The starting design is a 67-residue minibinder that lays one β-strand alongside a strand of its target, a ribonuclease inhibitor-like protein from Batoidea (possibly a single domain of it), and rests a helix on the neighboring surface.

Target sequence: MNPECKIQKLWLDYVGLTDSGAKDLASALSTNPSLAELNLNGNELGDSGVKLVSAALRNPECEMQELCLNSVGLTDFGTEDLASELSTNPSLTVLSLASNSLTDRSIPALRCLILTLSCLEWIRLAGNQFSETGKKELRSLKEPIPGLKVDL

Starting binder: MSKRRVNQLYLIRDEDGDPVLRAEQVETSLPDEDLERRAAERGADMAPFPADDYASFLAATVAALSN

Computed backbone of the complex, before any changes:
């Protein structure tokens, strides 16, 4: 049996993707569970686009290790859907959500997500709108999860 | 000067040497043939896609990943 050599890293940062293209992207992700890295930084996906991408990663065969969603127009509302859709993901080790519009209202969803993602090692949250109290709460998640990095 | 936005797909290697399928959006007045030639020097051999033609762009992306 010949092993197939597959490209496992896809960088689509700053290419003008919006929620209108996110459905086709989610379909591509669902049929390519071996993809290990997806960079979507700087696309105006919005809460609806992020939900579609996140739902595609529920596949139990998903091998995604790094998902970059910096500057994608994500808000507190969309973070609840993102956390719900990713809660069963078996593989993700790095999640980048920097430079979105997240506030302390997102912290309960983020806490749940961080505690349920069994492989998560690094979550990037810099450039959002967390209070200093909120940042303290997010940093405290390092205590129950050895090796977790939380960028703020 | 008439300019348009296009997306190009090409293969690069990251700092660890792993293959990466990368898209770049370019605003240009160059014809598709010139853009395709420049992309081929970086490992791509496809014509560029209009920026608002996500269906063709993402279909090409899926084909490249499924190879």
């Amino acid at each position: 049996m010949n092993p197939e050599c597959k490209i496992q890293k896809l960088w689509l940062d700053y290419v003008g993707l919006t929620d209108s293209g996110a459905k086709d992207l989610a379909s591509a992700l669902s049929t390519n569970p071996s993809l290990a890295e997806l960079n979507l930084n700087g696309n105006e996906l919005g809460d609806s686009g992020v939900k579609l991408v996140s739902a595609a990663l529920r596949n139990p065969e998903c091998e995604m290790q790094e998902l970059c969603l910096n500057s994608v127009g994500l808000t507190d509302f969309g973070t609840e859907d993102l956390a719900s859709e990713l809660s069963t993901n078996p593989s993700l080790t790095v999640l980048s959500l920097a430079s979105n519009s997240l506030t302390d209202r997102s912290i309960p969803a983020l806490r749940c997500l961080i505690l349920t993602l069994s492989c998560l090692e690094w979550i990037r949250l810099a450039g959002n709108q967390f209070s200093e109290t909120g940042k303290k709460e997010l940093r405290s998640l390092k205590e129950p999860i050895p090796g977790l990095k939380v960028d703020l | 000067m008439s300019k348009r936005r296009v997306n190009q797909l090409y293969l690069i290697r990251d700092e660890d040497g792993d293959p990466v399928l990368r898209a770049e959006q370019v605003e240009t007045s160059l014809p598709d043939e010139d853009l395709e030639r420049r992309a081929a020097e970086r490992g791509a051999d496809m014509a560029p896609f209009p920026a608002d033609d996500y269906a063709s762009f993402l279909a090409a992306t899926v084909a490249a990943l499924s190879n």

On the binder's second strand, Leu21 and Ala23 form backbone hydrogen bonds with the target's Lys9 and Trp11. Around this pairing, binder Asp14 and Asp18 make salt bridges to target Lys9, binder Arg22 makes one to target Asp13, and binder Gln25 hydrogen-bonds to the backbone of target Val15. The binder's second helix, from Tyr54 to Leu65, covers a largely nonpolar patch that includes the target's Ile7, Leu10, Leu12, Leu25 and Ala28.

The structures are computed rather than measured, as are the changes in binding, which reflect how a prediction model judges each variant's interface. Each step makes one swap in the incumbent, the best design so far.

What does L11E do on the binder's first strand? Computed binding stays about level. Glutamate packs against target Ile7 as leucine did, although binder Tyr54 stops packing on target Gly16. The position probably has enough exposure to water to accommodate a charge.

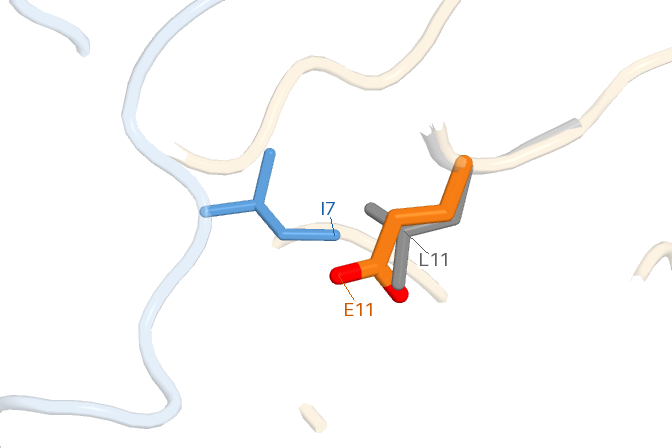
L11E beside target Ile7, with the old side chain gray, the new one orange and target residues blue. These views use one predicted model apiece and draw its polar contacts as dashes; the text follows the consensus of the predictions, so the two can differ.

How does E24M fare on the second strand? It ties with the incumbent in the prediction. Glutamate and methionine both only graze target Val15, so the greasier side chain apparently finds little to bury itself against.

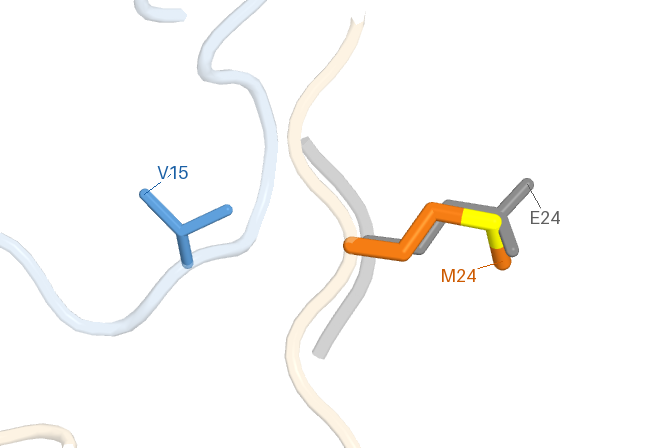
E24M with target Val15.

What follows from R22Y, on the same strand? Computed binding hardly moves. Tyrosine keeps arginine's packing on target Trp11 but gives up the salt bridge to target Asp13. Elsewhere, binder Leu58 picks up target Gly21, while binder Ile12, Tyr54 and Leu65 lose target Trp11, Leu17 and Leu35, respectively. The salt bridge looks dispensable, perhaps because water weakens exposed charge pairs.

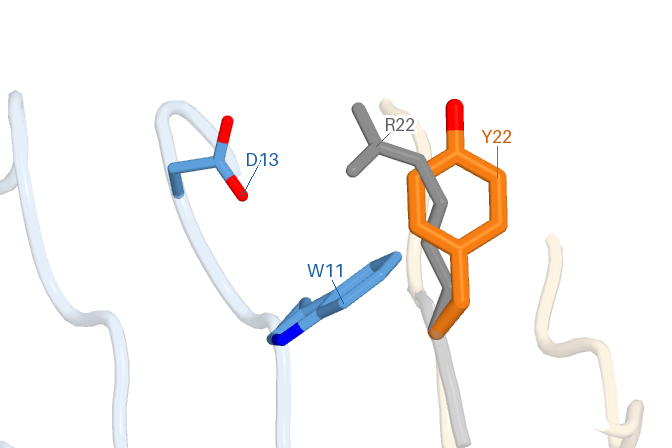
R22Y with target Trp11 and Asp13.

Back on the first strand, what comes of L11M? The prediction is essentially unchanged. Methionine takes over leucine's contact with target Ile7, and nothing else shifts. With glutamate also accepted, this contact seems to ask for little more than a short stretch of carbon chain.

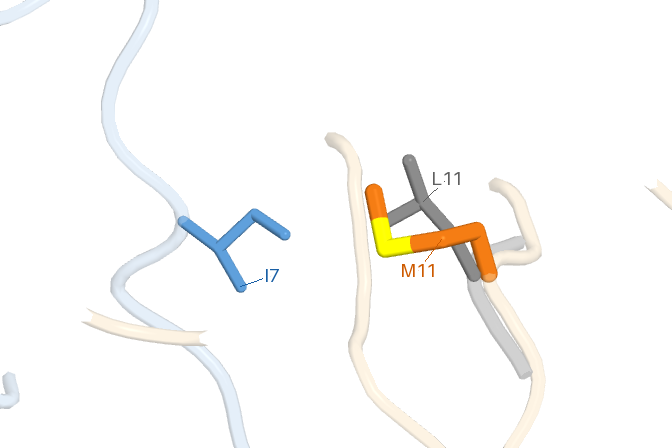
L11M with target Ile7.

How does R22H compare with the incumbent? It comes out even in the prediction. Histidine, like tyrosine, lies against target Trp11 without the salt bridge to target Asp13. All three side chains tried here have a flat group suited to an indole ring, which may be why they are interchangeable.

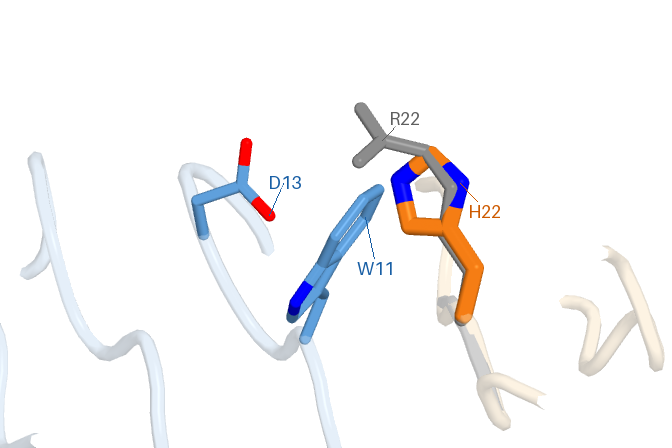
R22H with target Trp11 and Asp13.

What happens with Q25D, further along the second strand? Computed binding goes down. Aspartate still packs on target Val15, but glutamine's hydrogen bond to that residue's backbone is gone. Aspartate is shorter and cannot donate a hydrogen bond, so the likely cost is a negative charge left near the target loop without a good partner.

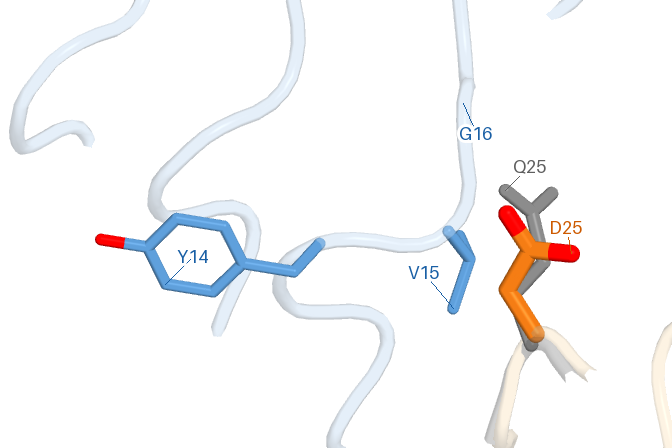
Q25D with target Tyr14, Val15 and Gly16.

Where does L21E, in the middle of that strand, leave the design? It comes out far behind in the prediction. Glutamate keeps the backbone hydrogen bonds to target Lys9 and Trp11 and still touches target Leu10, but binder Leu11 and Leu65 both lose target Ile7. The probable cause is a carboxylate forced into a nonpolar core, where it must shed water and disturbs the surrounding packing. Intact strand pairing does not make up for that.

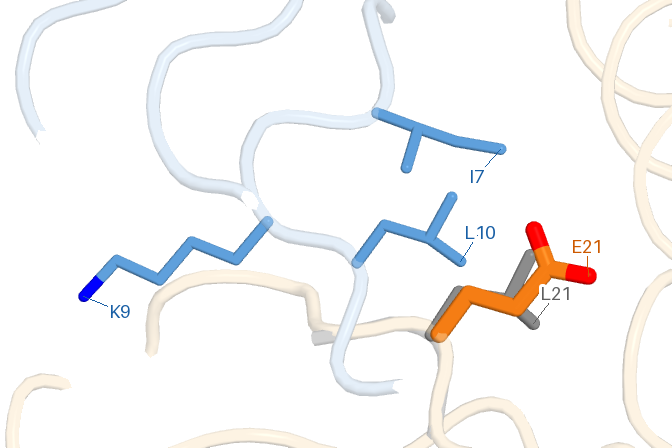
L21E with target Ile7, Lys9 and Leu10.

What does L58Y do on the second helix? Computed binding holds roughly steady. Tyrosine keeps leucine's contacts with target Asp24 and Leu25 and extends to target Leu17 and Gly21, while binder Pro19 gains target Ile7. There is room for a ring, but a wider footprint does not by itself raise predicted binding.

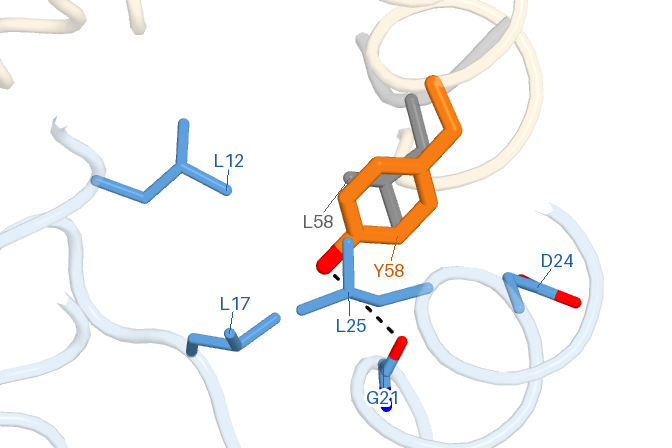
L58Y with target Leu12, Leu17, Gly21, Asp24 and Leu25.

What is the effect of Y54F, a turn earlier in the helix? The prediction barely changes. Removing the hydroxyl removes the hydrogen bond to the backbone of target Gly16, while the ring stays packed on target Gly16 and Leu17. That bond appears to add little, possibly because water can satisfy the same backbone group.

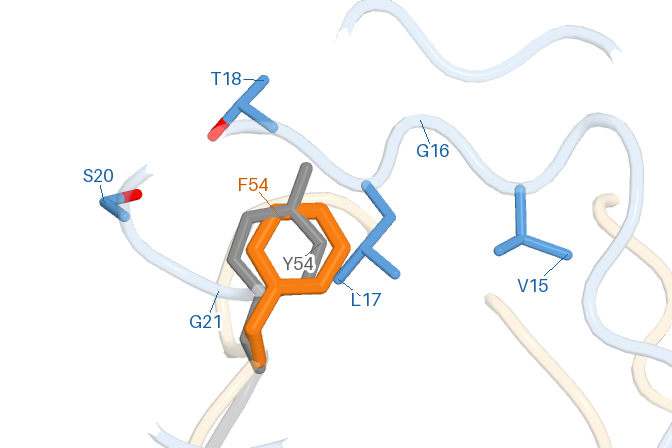
Y54F with target Val15, Gly16, Leu17, Thr18, Ser20 and Gly21.

How does A55E turn out at the next position? It is neither ahead nor behind in the prediction. Alanine only brushes target Asp24, and so does glutamate. Like charges might repel, but the new side chain can presumably turn toward solvent.

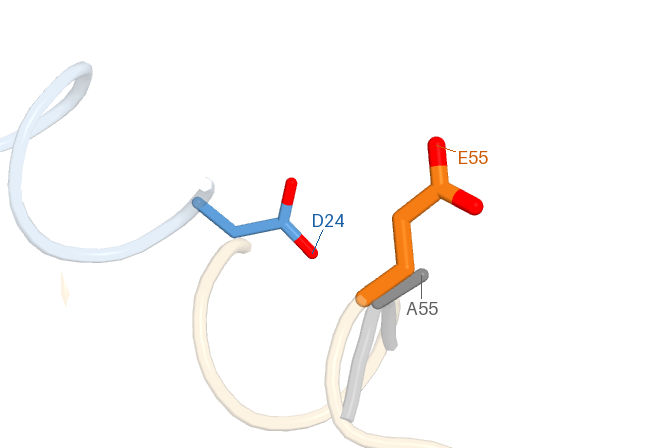
A55E with target Asp24.

Near the end of the helix, what does L65I bring? Computed binding remains about the same. Leucine packs on target Ile7 and Leu35, whereas isoleucine packs on target Leu10. This hydrophobic patch seems to accept either shape, with one set of nonpolar partners replacing another.

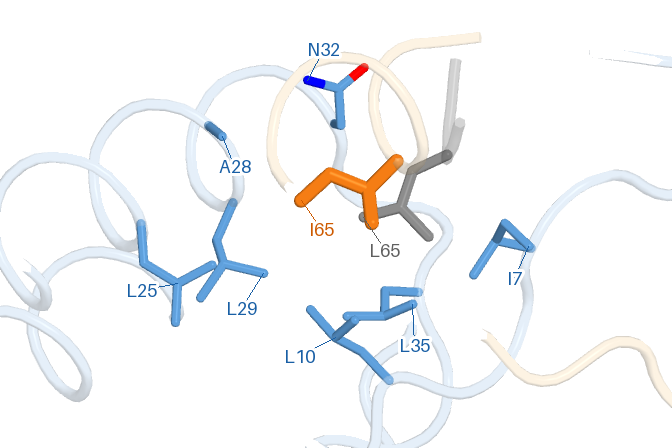
L65I with target Ile7, Leu10, Leu25, Ala28, Leu29, Asn32 and Leu35.

What about E24K, a charge reversal on the second strand? It draws level with the incumbent in the prediction. Lysine makes the same glancing approach to target Val15. Acidic, nonpolar and basic residues all perform alike here, suggesting that the side chain is mostly outside the interface.

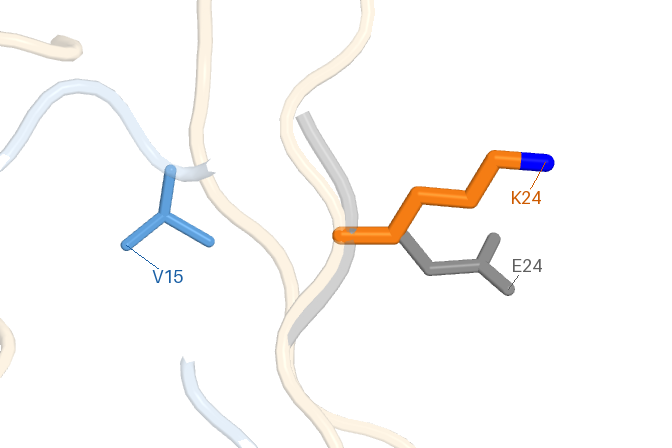
E24K with target Val15.

What results from V20I, which adds one carbon on the same strand? Computed binding shows no real change. Isoleucine packs on target Lys9 and Trp11 just as valine does. Binder Pro19 gains target Ile7, but binder Asp14 stops packing on target Trp11, and binder Asp18 on target Lys9. Both β-branched residues suit a strand, and the extra bulk seems merely to redistribute contacts.

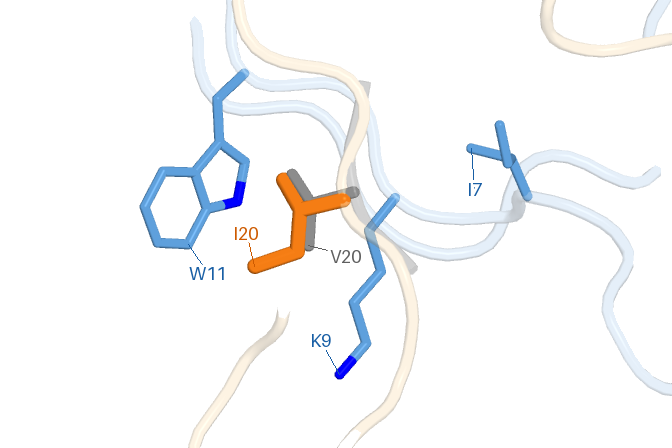
V20I with target Ile7, Lys9 and Trp11.

How does the design take D18W, at the start of that strand? The prediction stays about where it was. Aspartate's packing and salt bridge with target Lys9 give way to tryptophan packing on target Cys5, and binder Leu65 loses target Leu35. Either the new contact offsets the losses or the salt bridge contributes little.

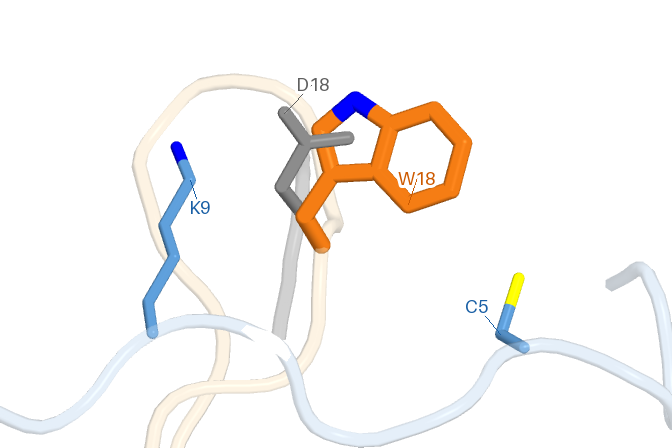
D18W with target Cys5 and Lys9.

What does N67H do at the binder's C-terminus? Computed binding is much as before. Histidine, like asparagine, scarcely reaches target Cys5. Binder Leu58 gains target Gly21, while binder Ile12 and Leu65 lose target Trp11 and Leu35. A loosely placed terminal residue probably has little leverage.

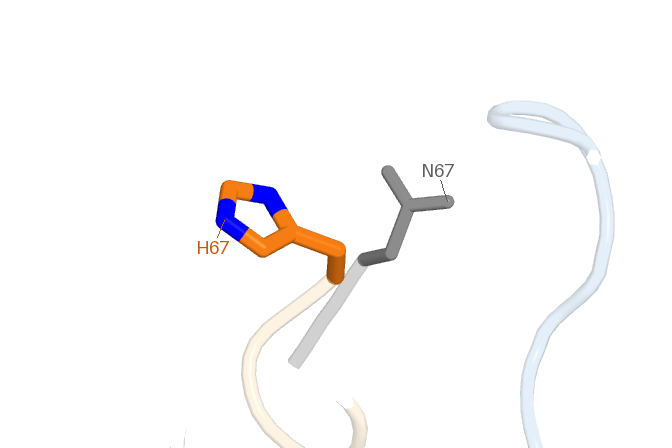
N67H, with no target residue close enough to be drawn.

And how does D18Q perform? It matches the incumbent in the prediction. Glutamine drops the salt bridge and only skims target Lys9, while binder Asn7 gains a hydrogen bond to the backbone of target Val15. Together with the tryptophan result, this suggests that position 18 needs no charge, perhaps because binder Asp14 still pairs with the lysine.

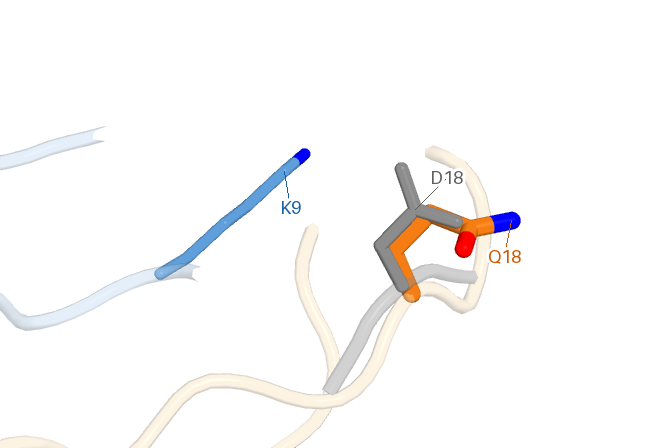
D18Q with target Lys9.

What comes of P48V, on the third strand? Computed binding goes up, and this variant becomes the incumbent. Neither proline nor valine has a lasting contact with the target, so the effect appears indirect. Binder Asp18 gains packing on target Gln8, and binder Pro19 on target Lys6 and Ile7. Meanwhile binder Ile12 and Asp14 lose target Trp11, and binder Gln25 loses its hydrogen bond to target Val15, so that bond alone may not explain the Q25D result.

These mixed shifts do not clearly account for the gain. Valine favors strands and supplies the backbone NH that proline lacks, so it may steady the binder's own sheet.

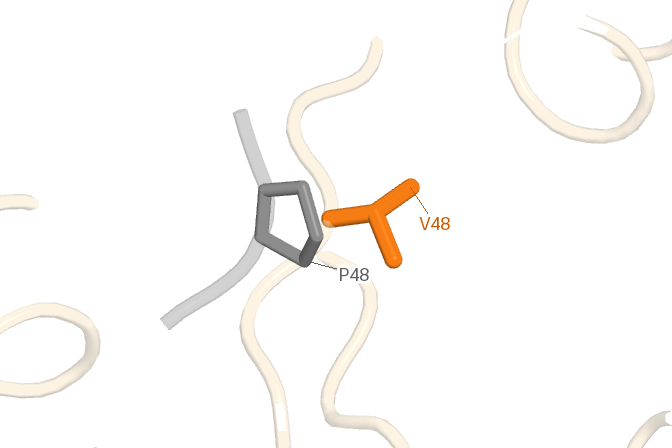
P48V, with no target residue close enough to be drawn.

With Val48 in place, what does I12F do on the first strand? It comes out ahead in the prediction and becomes the incumbent, carrying both swaps. Isoleucine has no consistent target contact in the Val48 design, whereas phenylalanine packs on target Trp11. Binder Leu9 and Leu11 also gain target Met1, Leu11 gains target Pro3, and binder Pro19 lets go of target Lys6. The larger aromatic side chain plausibly spans a gap to the indole, though the new contacts with the target's N-terminus may also contribute.

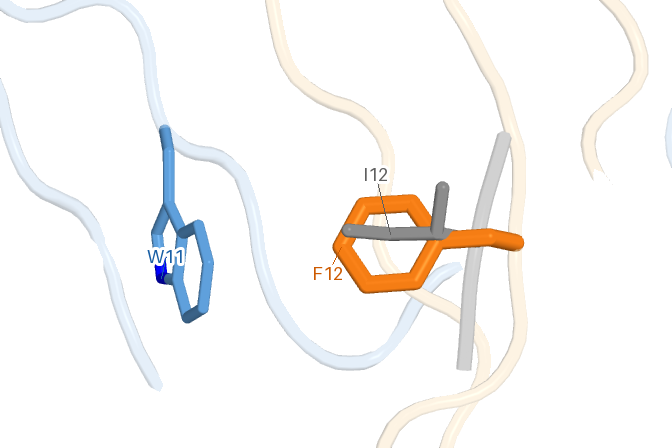
I12F with target Trp11.

How does S66R fare at the end of the second helix? Computed binding stays close to the incumbent's, and the swap is not kept. Serine only grazes target Ala28 and Thr31; arginine packs on Ala28 and hydrogen-bonds to target Ser27, while binder Pro19 loses target Ile7. An exposed bond may barely repay the cost of holding a long, flexible side chain still.

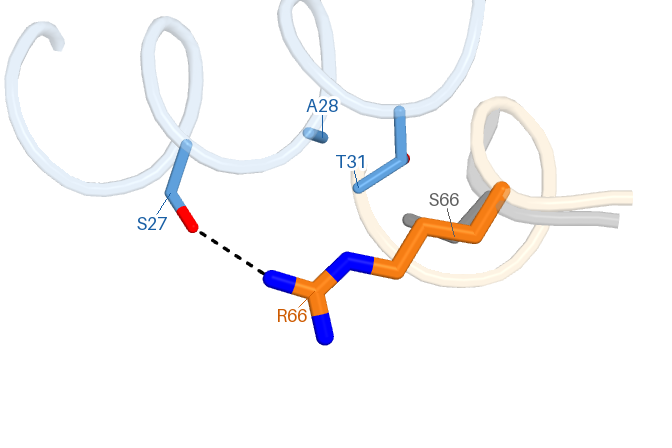
S66R with target Ser27, Ala28 and Thr31.

The best design overall carries P48V and I12F. It comes out far ahead of the start in the prediction, and its interface is modelled with confidence.

Final binder: MSKRRVNQLYLFRDEDGDPVLRAEQVETSLPDEDLERRAAERGADMAVFPADDYASFLAATVAALSN

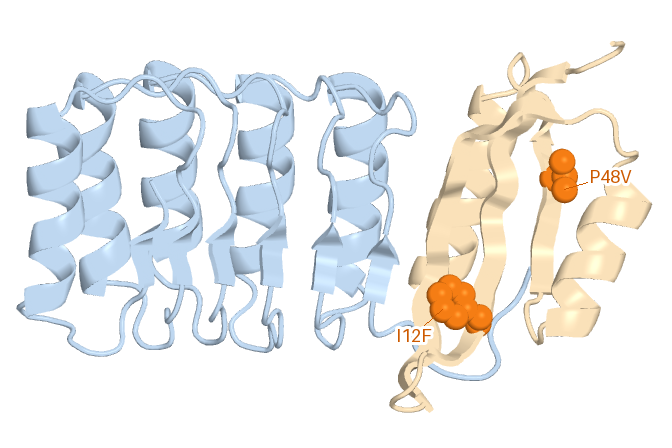
The final complex, target pale blue and binder pale orange, with the side chains changed from the start as orange spheres.

For this target, the predictions favor a binder that pairs a strand with the target's Gln8 to Trp11, here through the backbones of binder Pro19, Leu21 and Ala23. Binder position 21 should stay hydrophobic, since it packs on target Ile7 and Leu10. Target Trp11 is best flanked by an aromatic ring at binder position 12, a β-branched residue at 20 and a flat-ended side chain at 22. Glutamine is preferred over aspartate at binder position 25, where the final model again shows its hydrogen bond to target Val15. Away from the interface, valine is favored over proline at binder position 48.

The helix supplies the rest of the contact surface, and the models accept an aromatic residue at binder position 54, leucine or tyrosine at 58, and leucine or isoleucine at 65. Binder Phe57, Thr61 and Val62 also pack on the target but are untested, as is the salt bridge from binder Asp14. Binder positions 11, 18, 24, 55, 66 and 67 tolerate the swaps tried, and extra contacts or charge pairs at the rim bring no clear predicted gain. The things to avoid are an acidic side chain beside the target's Val15 loop at position 25 and, above all, one buried against target Leu10 at position 21.